User: The target is a KTSC domain-containing protein from Betaproteobacteria: MEQRPLRGGTLRAGAYDAREQRLELTFTDHSVRVFKGVPHEVWQRLLSAANPGAYFDDRIADEYPSQRGSPRASADARAKLDDLFGGPAAGED

The starting antibody Fv is: VH: QVQLVQSGAEVKKPGASVKVSCKASGYTFTDHYIQWVRQAPGQGLEWMGEIYAEDGEAEYTENFKDRVTMTRDTSTSTVYMELSSLRSEDTAVYYCARESIFVSQPGAFDVWGQGTLVTVSS VL: DIQMTQSPSSLSASVGDRVTITCGASENIDDYLNWYQQKPGKAPKLLIYGADSLEDGVPSRFSGSGSGTDFTLTISSLQPEDFATYYCQNPRGDVTTFGQGTKVEIK

Predicted starting complex, target first:
Amino acid sequence: MEQRPLRGGTLRAGAYDAREQRLELTFTDHSVRVFKGVPHEVWQRLLSAANPGAYFDDRIADEYPSQRGSPRASADARAKLDDLFGGPAAGED
Amino acid sequence: QVQLVQSGAEVKKPGASVKVSCKASGYTFTDHYIQWVRQAPGQGLEWMGEIYAEDGEAEYTENFKDRVTMTRDTSTSTVYMELSSLRSEDTAVYYCARESIFVSQPGAFDVWGQGTLVTVSS
Amino acid sequence: DIQMTQSPSSLSASVGDRVTITCGASENIDDYLNWYQQKPGKAPKLLIYGADSLEDGVPSRFSGSGSGTDFTLTISSLQPEDFATYYCQNPRGDVTTFGQGTKVEIK
Repeated sequence: MEQRPLRGGTLRAGAYDAREQRLELTFTDHSVRVFKGVPHEVWQRLLSAANPGAYFDDRIADEYPSQRGSPRASADARAKLDDLFGGPAAGED
Repeated sequence: QVQLVQSGAEVKKPGASVKVSCKASGYTFTDHYIQWVRQAPGQGLEWMGEIYAEDGEAEYTENFKDRVTMTRDTSTSTVYMELSSLRSEDTAVYYCARESIFVSQPGAFDVWGQGTLVTVSS
Repeated sequence: DIQMTQSPSSLSASVGDRVTITCGASENIDDYLNWYQQKPGKAPKLLIYGADSLEDGVPSRFSGSGSGTDFTLTISSLQPEDFATYYCQNPRGDVTTFGQGTKVEIK
């Protein structure tokens, strides 16, 4: 699972699991939402967008099934990926 | 290692201002919000506000918005908190803290500075 | 703002005791709750995030539980280095709020 800061609109952070096509977003009120069936190229475009908030509003918010997330659910998803890739990615500590 | 190092203790008179620095190292400074929390002697933790290191945009609580300014310098990886119109009740330890970017840790303060004692006395 | 109420305000216990601290939220915060430990003269340290997940390097004698409005931090076998004040934190919304703290003293 790739973990990145995001800035723009109401976005605060994101995490993406390419195998599950699972996108998790944290918003400025610290709430978490989960989007399913998100292609890897959509994640990459979100990361590279000049305005990630606008990209999210235009291409993600209403395009993919979503549900309310939670820190516990996100912790489970992170632990699953860390087993596959040996822990947090480069670009952290 | 990830580290936040704050400036030293200060003694101020009522009506003065204080500017506390918080220098970050060991991580990508511009990826994180920095939080400011104060703790009066024998008291709990009081959140003051936050600044996003990349763009310098800050938010303050209602209690502090008229007296606090947070800034940063990306070239030195340093955040500053300035509190003006000091009163004796502003005597406290002031902490900076890094907010986690992990979606599993929303709003968690995962690294803290050592604290800066500000004493306001006449 | 969401009020966070800890209980008890302080406690004394012996090394080896099981210690339980509670934190109540004034409205539902799901599992968005973090716990911090603060030793005298030191900065707080993140212990638990998401109500029940241990931060790296935190001893396994610490555990968290709860959701909604009622949360618990447990120390299964109190050690001398656990002498500290413990804070819960609600990160949800525009304003983060802390509980008033629970001071744990070792007898």

Where do they meet?

Advisor: All structures and binding outcomes here are computed, not measured. Numbering runs sequentially along each chain, heavy (HC) and light (LC). The HC meets target R7 and R12 and lays CDR-H3 across strand residues Q3, A13–A15 and E24. The LC covers target D29–V32, R68 and helical P71 and R72.

User: How does HC V103Q + HC G107S change affinity?

Advisor: It probably lowers it sharply. HC V103 sits against target A13–A15, E24 and V32, while HC G107 grazes target H30. The variant has no reliable pose, so crowding by the larger side chains is only a guess.

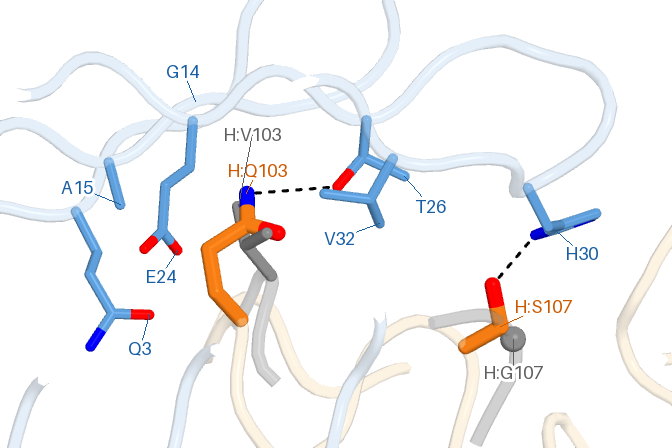
HC V103Q + HC G107S, with old side chains gray, new ones orange, and target Q3, G14, A15, E24 and H30 blue. Here and below, any dashes link polar atoms that lie close in one sampled model; the description keeps to bonds found in a majority of the models.

User: I'm tempted to drop HC Y33D + LC Y32N. Would I miss a better binder?

Advisor: No, predicted binding declines steeply. HC D33 forms salt bridges with target R7 and R12, replacing tyrosine's hydrogen bond and packing, but HC D55 loses its bridge to R7. LC N32 hydrogen-bonds to the target H30 backbone, giving up tyrosine's contacts with S31, V32 and P71. Small polar groups may not replace aromatic surface.

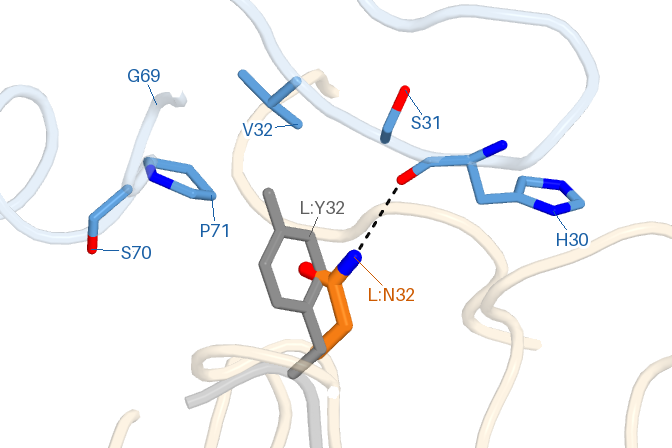
LC Y32N beside target H30, S31, V32 and P71.

User: Would HC E99D + LC D52Y compromise the hold on the target?

Advisor: Yes, probably severely. The shorter HC D99 still pairs with target R12 but loses the hydrogen bond to H30. LC Y52 lies against target R72 without aspartate's salt bridge. Either loss could matter.

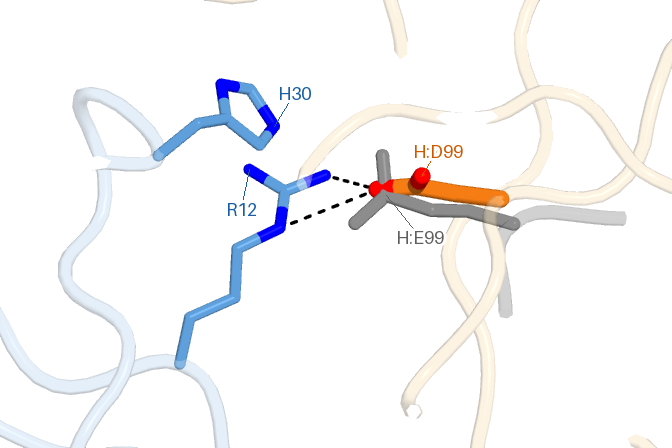
HC E99D with target R12 and H30.

User: Would HC Y33W + HC V103T help or hurt?

Advisor: Help, by prediction, and this design becomes the incumbent. HC W33 trades a hydrogen bond to target R7 for packing against both R7 and R12; broad rings suit arginine's flat, charged end. HC T103 keeps valine's branched shape and backbone bond to target Q3, loses contact with A13 and V32, and adds a hydrogen bond to E24. Either substitution could supply the gain.

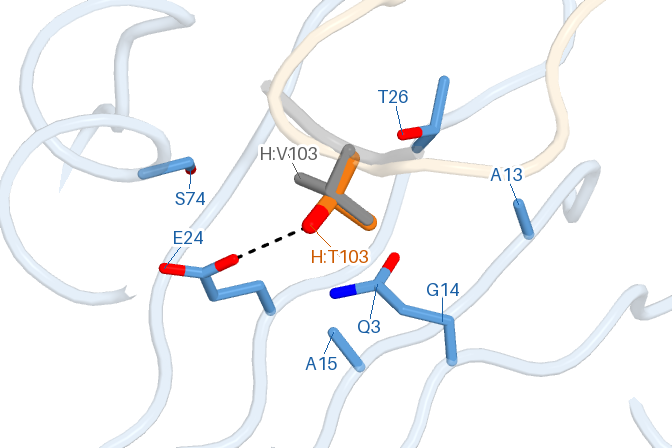
HC V103T among target Q3, G14, A15 and E24.

User: Does HC W33D + HC I101L weaken or strengthen binding?

Advisor: It greatly weakens predicted binding. HC D33 again swaps ring packing for salt bridges to target R7 and R12, and HC D55 again loses R7, suggesting the acids compete. HC L101 keeps target P5 and adds R4, but HC T103 and S104 lose some packing.

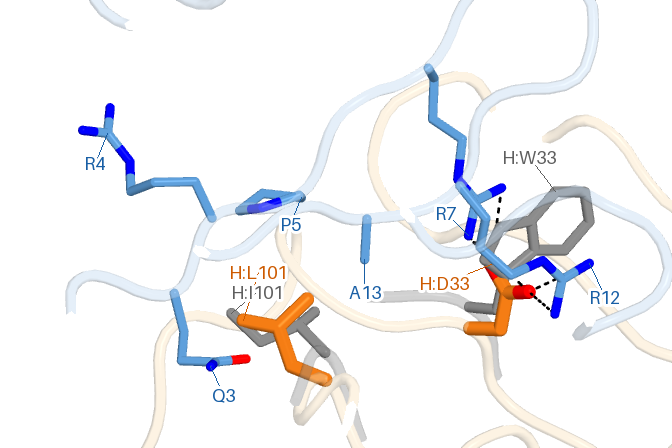
HC W33D + HC I101L near target R4, P5, R7 and R12.

User: Is the interaction likely to be reinforced by HC E50K + HC E99D?

Advisor: No, likely badly undermined. Both HC glutamates pair with target R12 in the incumbent. No dependable pose emerges, but lysine would plausibly repel that arginine.

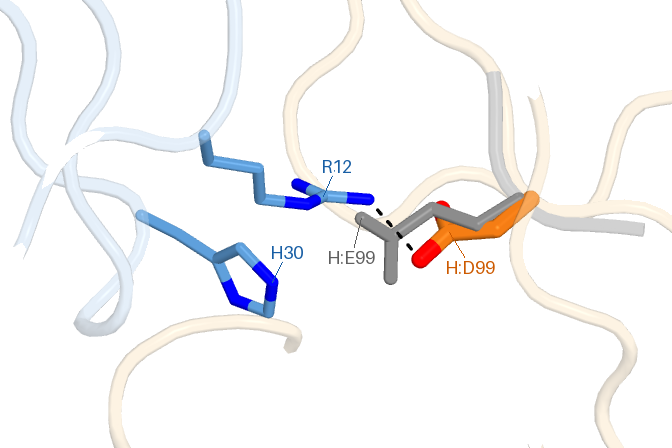
HC E99D beside target R12 and H30.

User: What does HC S104H + LC R92Y do to affinity?

Advisor: It probably lowers it. HC H104 keeps serine's packing on target S74 and A75 and adds R78. LC Y92 rests on target S31, which arginine only brushes. These added contacts don't explain the decline.

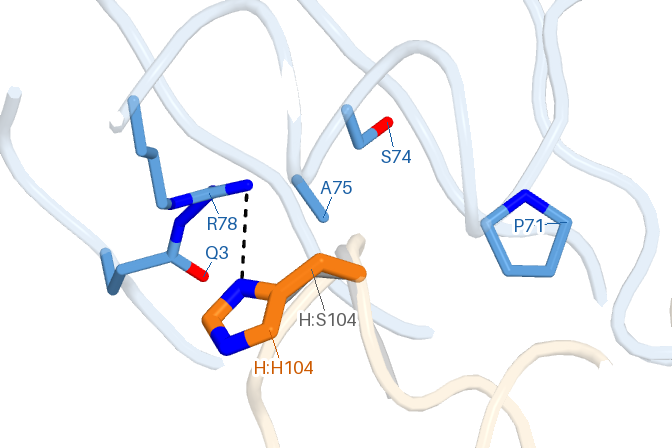
HC S104H against target S74, A75 and R78.

User: Would skipping LC Y49L + LC R92F mean missing a better binder?

Advisor: No, predicted binding is about the same, so the incumbent stays. LC L49 loses a faint contact with target A75, and LC F92 settles against target S31. A ring seems tolerable at LC 92, which casts suspicion on HC S104H in the previous design.

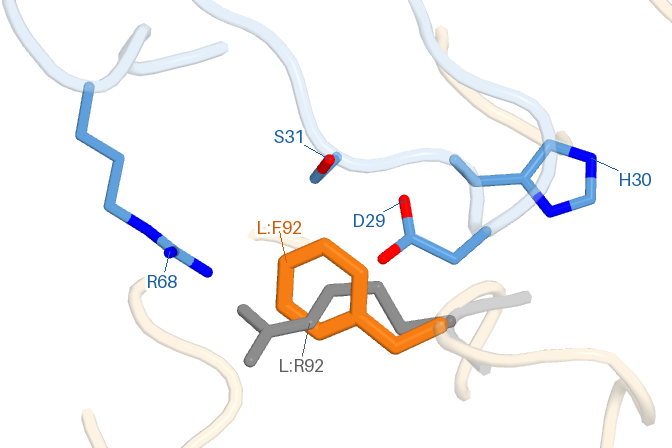
LC R92F near target D29, H30 and S31.

User: Would HC E57Y + HC T103Y loosen the hold?

Advisor: Yes, likely by a lot. The pair removes HC E57's salt bridge to target R7 and HC T103's hydroxyl bond to target E24. The new pose is uncertain, but tyrosine may be too bulky to lie against target G14 and A15.

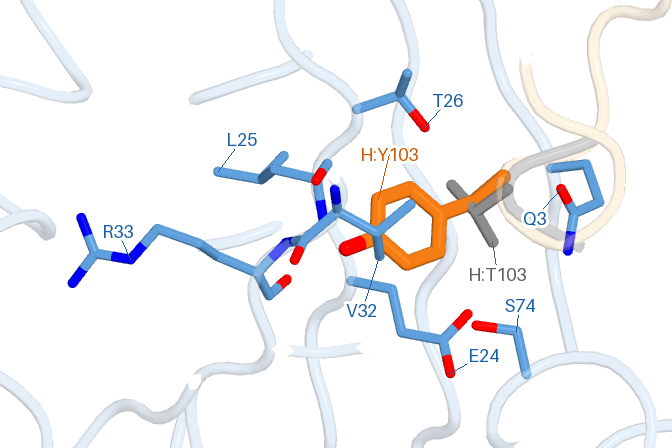
HC T103Y laid onto the earlier design's pose, near target Q3, E24, T26 and V32.

User: Would HC Y52L + HC F102V help or hurt the interaction?

Advisor: Hurt, and heavily, in the prediction. HC L52 still touches target R7, but HC W33 no longer does. HC F102 spans target Q3 and R78, whereas valine scarcely reaches Q3, and HC T103 loses G14 and A15. The rings may support their neighbours' contacts too.

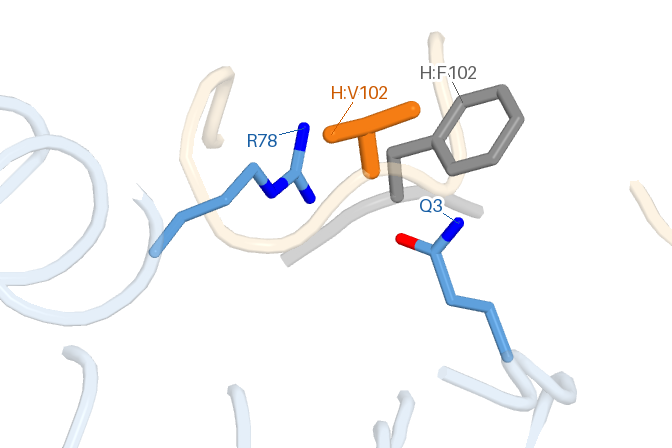
HC F102V with target Q3 and R78.

User: Does HC D31L + LC R92T strengthen or weaken binding?

Advisor: It is expected to weaken it greatly. HC L31 touches target P5 as aspartate does, and LC T92, like arginine, only skims target D29 and H30. The contacts leave this loss unexplained.

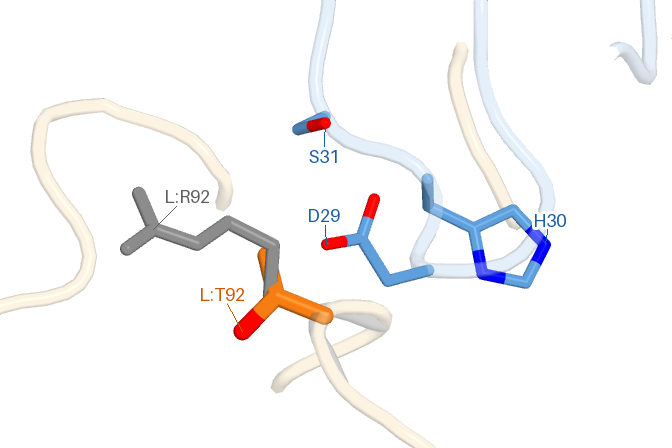
LC R92T beside target D29, H30 and S31.

User: Is HC E50Q + HC E57Y likely to reinforce the interaction?

Advisor: No, it likely undermines it severely, with no trustworthy pose. The pair neutralizes HC acids that bridge to target R12 and R7. Glutamine preserves glutamate's size, so charge may matter at HC 50, though HC E57Y could also be responsible.

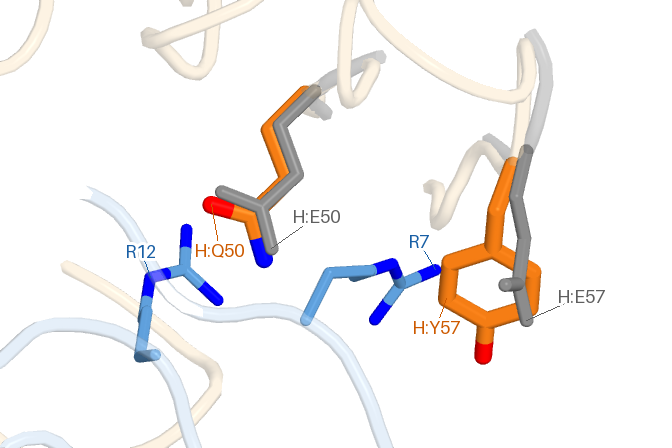
HC E50Q + HC E57Y laid onto the earlier design's pose, with target R7 and R12.

User: How does LC D30E + LC S53L affect affinity?

Advisor: It probably raises it, making this the incumbent. LC D30 hardly reaches target R68 in the previous incumbent; the longer glutamate lies against it and forms a salt bridge. LC S53 only grazes target A75, while leucine offers nonpolar surface to P71 and R72. Some nearby contacts rearrange, and the credit can't be divided.

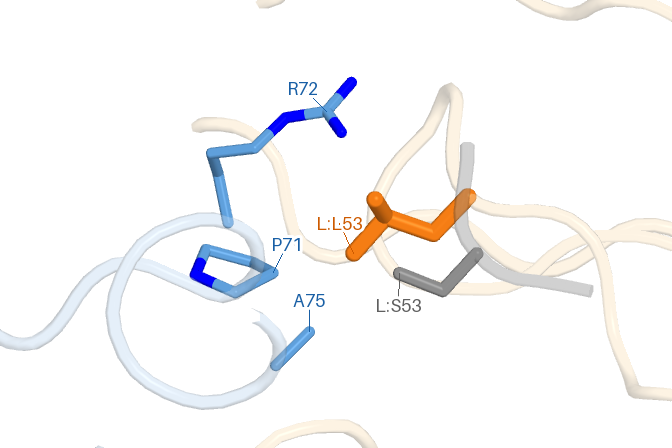
LC S53L near target P71, R72 and A75.

User: If I drop HC P106R + LC E30Q, do I miss a better binder?

Advisor: No, modelled binding falls sharply. HC P106 nestles against target H30 and V32. Arginine gives up H30, reaches P71 and the G69 backbone, and brings positive charge near R68. LC Q30 still touches target R68 but cannot form the salt bridge, so both substitutions plausibly worsen the charge balance there.

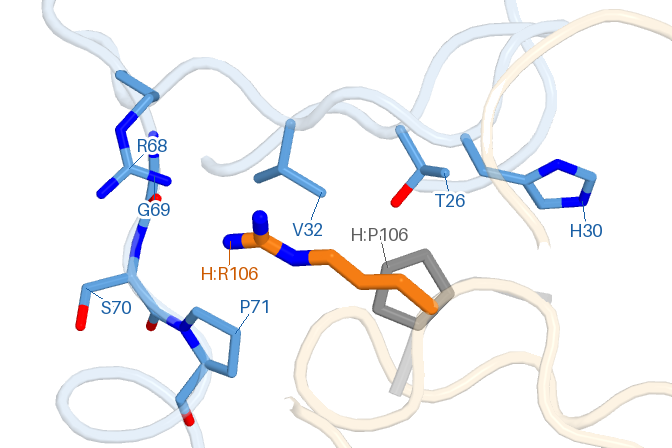
HC P106R among target H30, V32, R68, G69 and P71.

User: Would HC Y52S + LC D52L compromise the hold?

Advisor: Yes, it probably would. HC S52 loses tyrosine's contact with target R7, and HC W33 and D55 also let go of R7, though HC E54 now touches it. LC L52 rests on target R72 without the salt bridge.

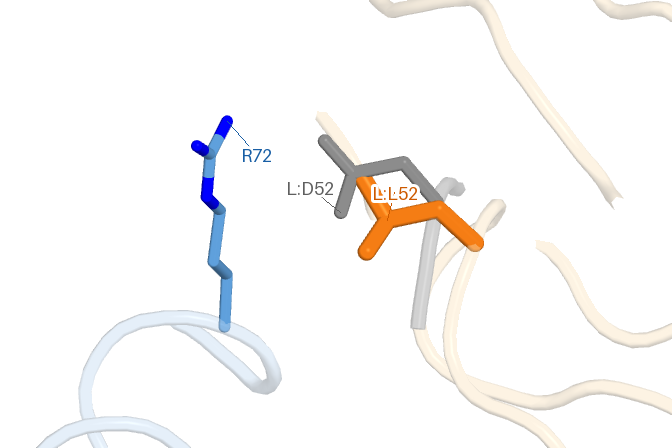
LC D52L beside target R72.

User: Which design comes out best?

Advisor: The one carrying HC Y33W + HC V103T + LC D30E + LC S53L. It is predicted to bind far better than the start, with a confidently modelled interface: VH: QVQLVQSGAEVKKPGASVKVSCKASGYTFTDHWIQWVRQAPGQGLEWMGEIYAEDGEAEYTENFKDRVTMTRDTSTSTVYMELSSLRSEDTAVYYCARESIFTSQPGAFDVWGQGTLVTVSS VL: DIQMTQSPSSLSASVGDRVTITCGASENIEDYLNWYQQKPGKAPKLLIYGADLLEDGVPSRFSGSGSGTDFTLTISSLQPEDFATYYCQNPRGDVTTFGQGTKVEIK

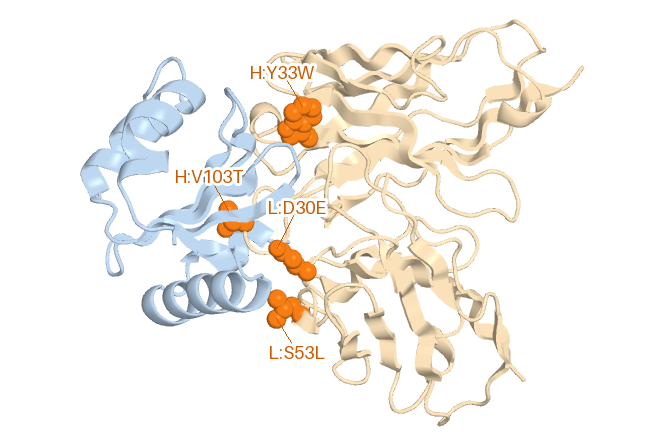
The final complex, with the target pale blue, the binder pale orange and the substituted side chains as orange spheres.

User: What does this target want from a binder?

Advisor: The predictions favor meeting its arginines with both acids and rings, though paired substitutions leave individual roles inferred. Target R7 and R12 suit aromatic HC W33 and Y52 alongside acidic HC E50, D55 and E99. Target R68 and R72 suit LC E30 and D52.

They also favor a small, branched HC T103 against target G14, A15 and E24, flanked by aromatic HC F102 and compact HC S104. HC P106 fits target H30 and V32, while LC Y32 and nonpolar L53 cover target P71.

They argue against shrinking those rings, even to gain salt bridges, neutralizing or shortening those acids, enlarging HC 103, and adding positive charge near target R12 or R68.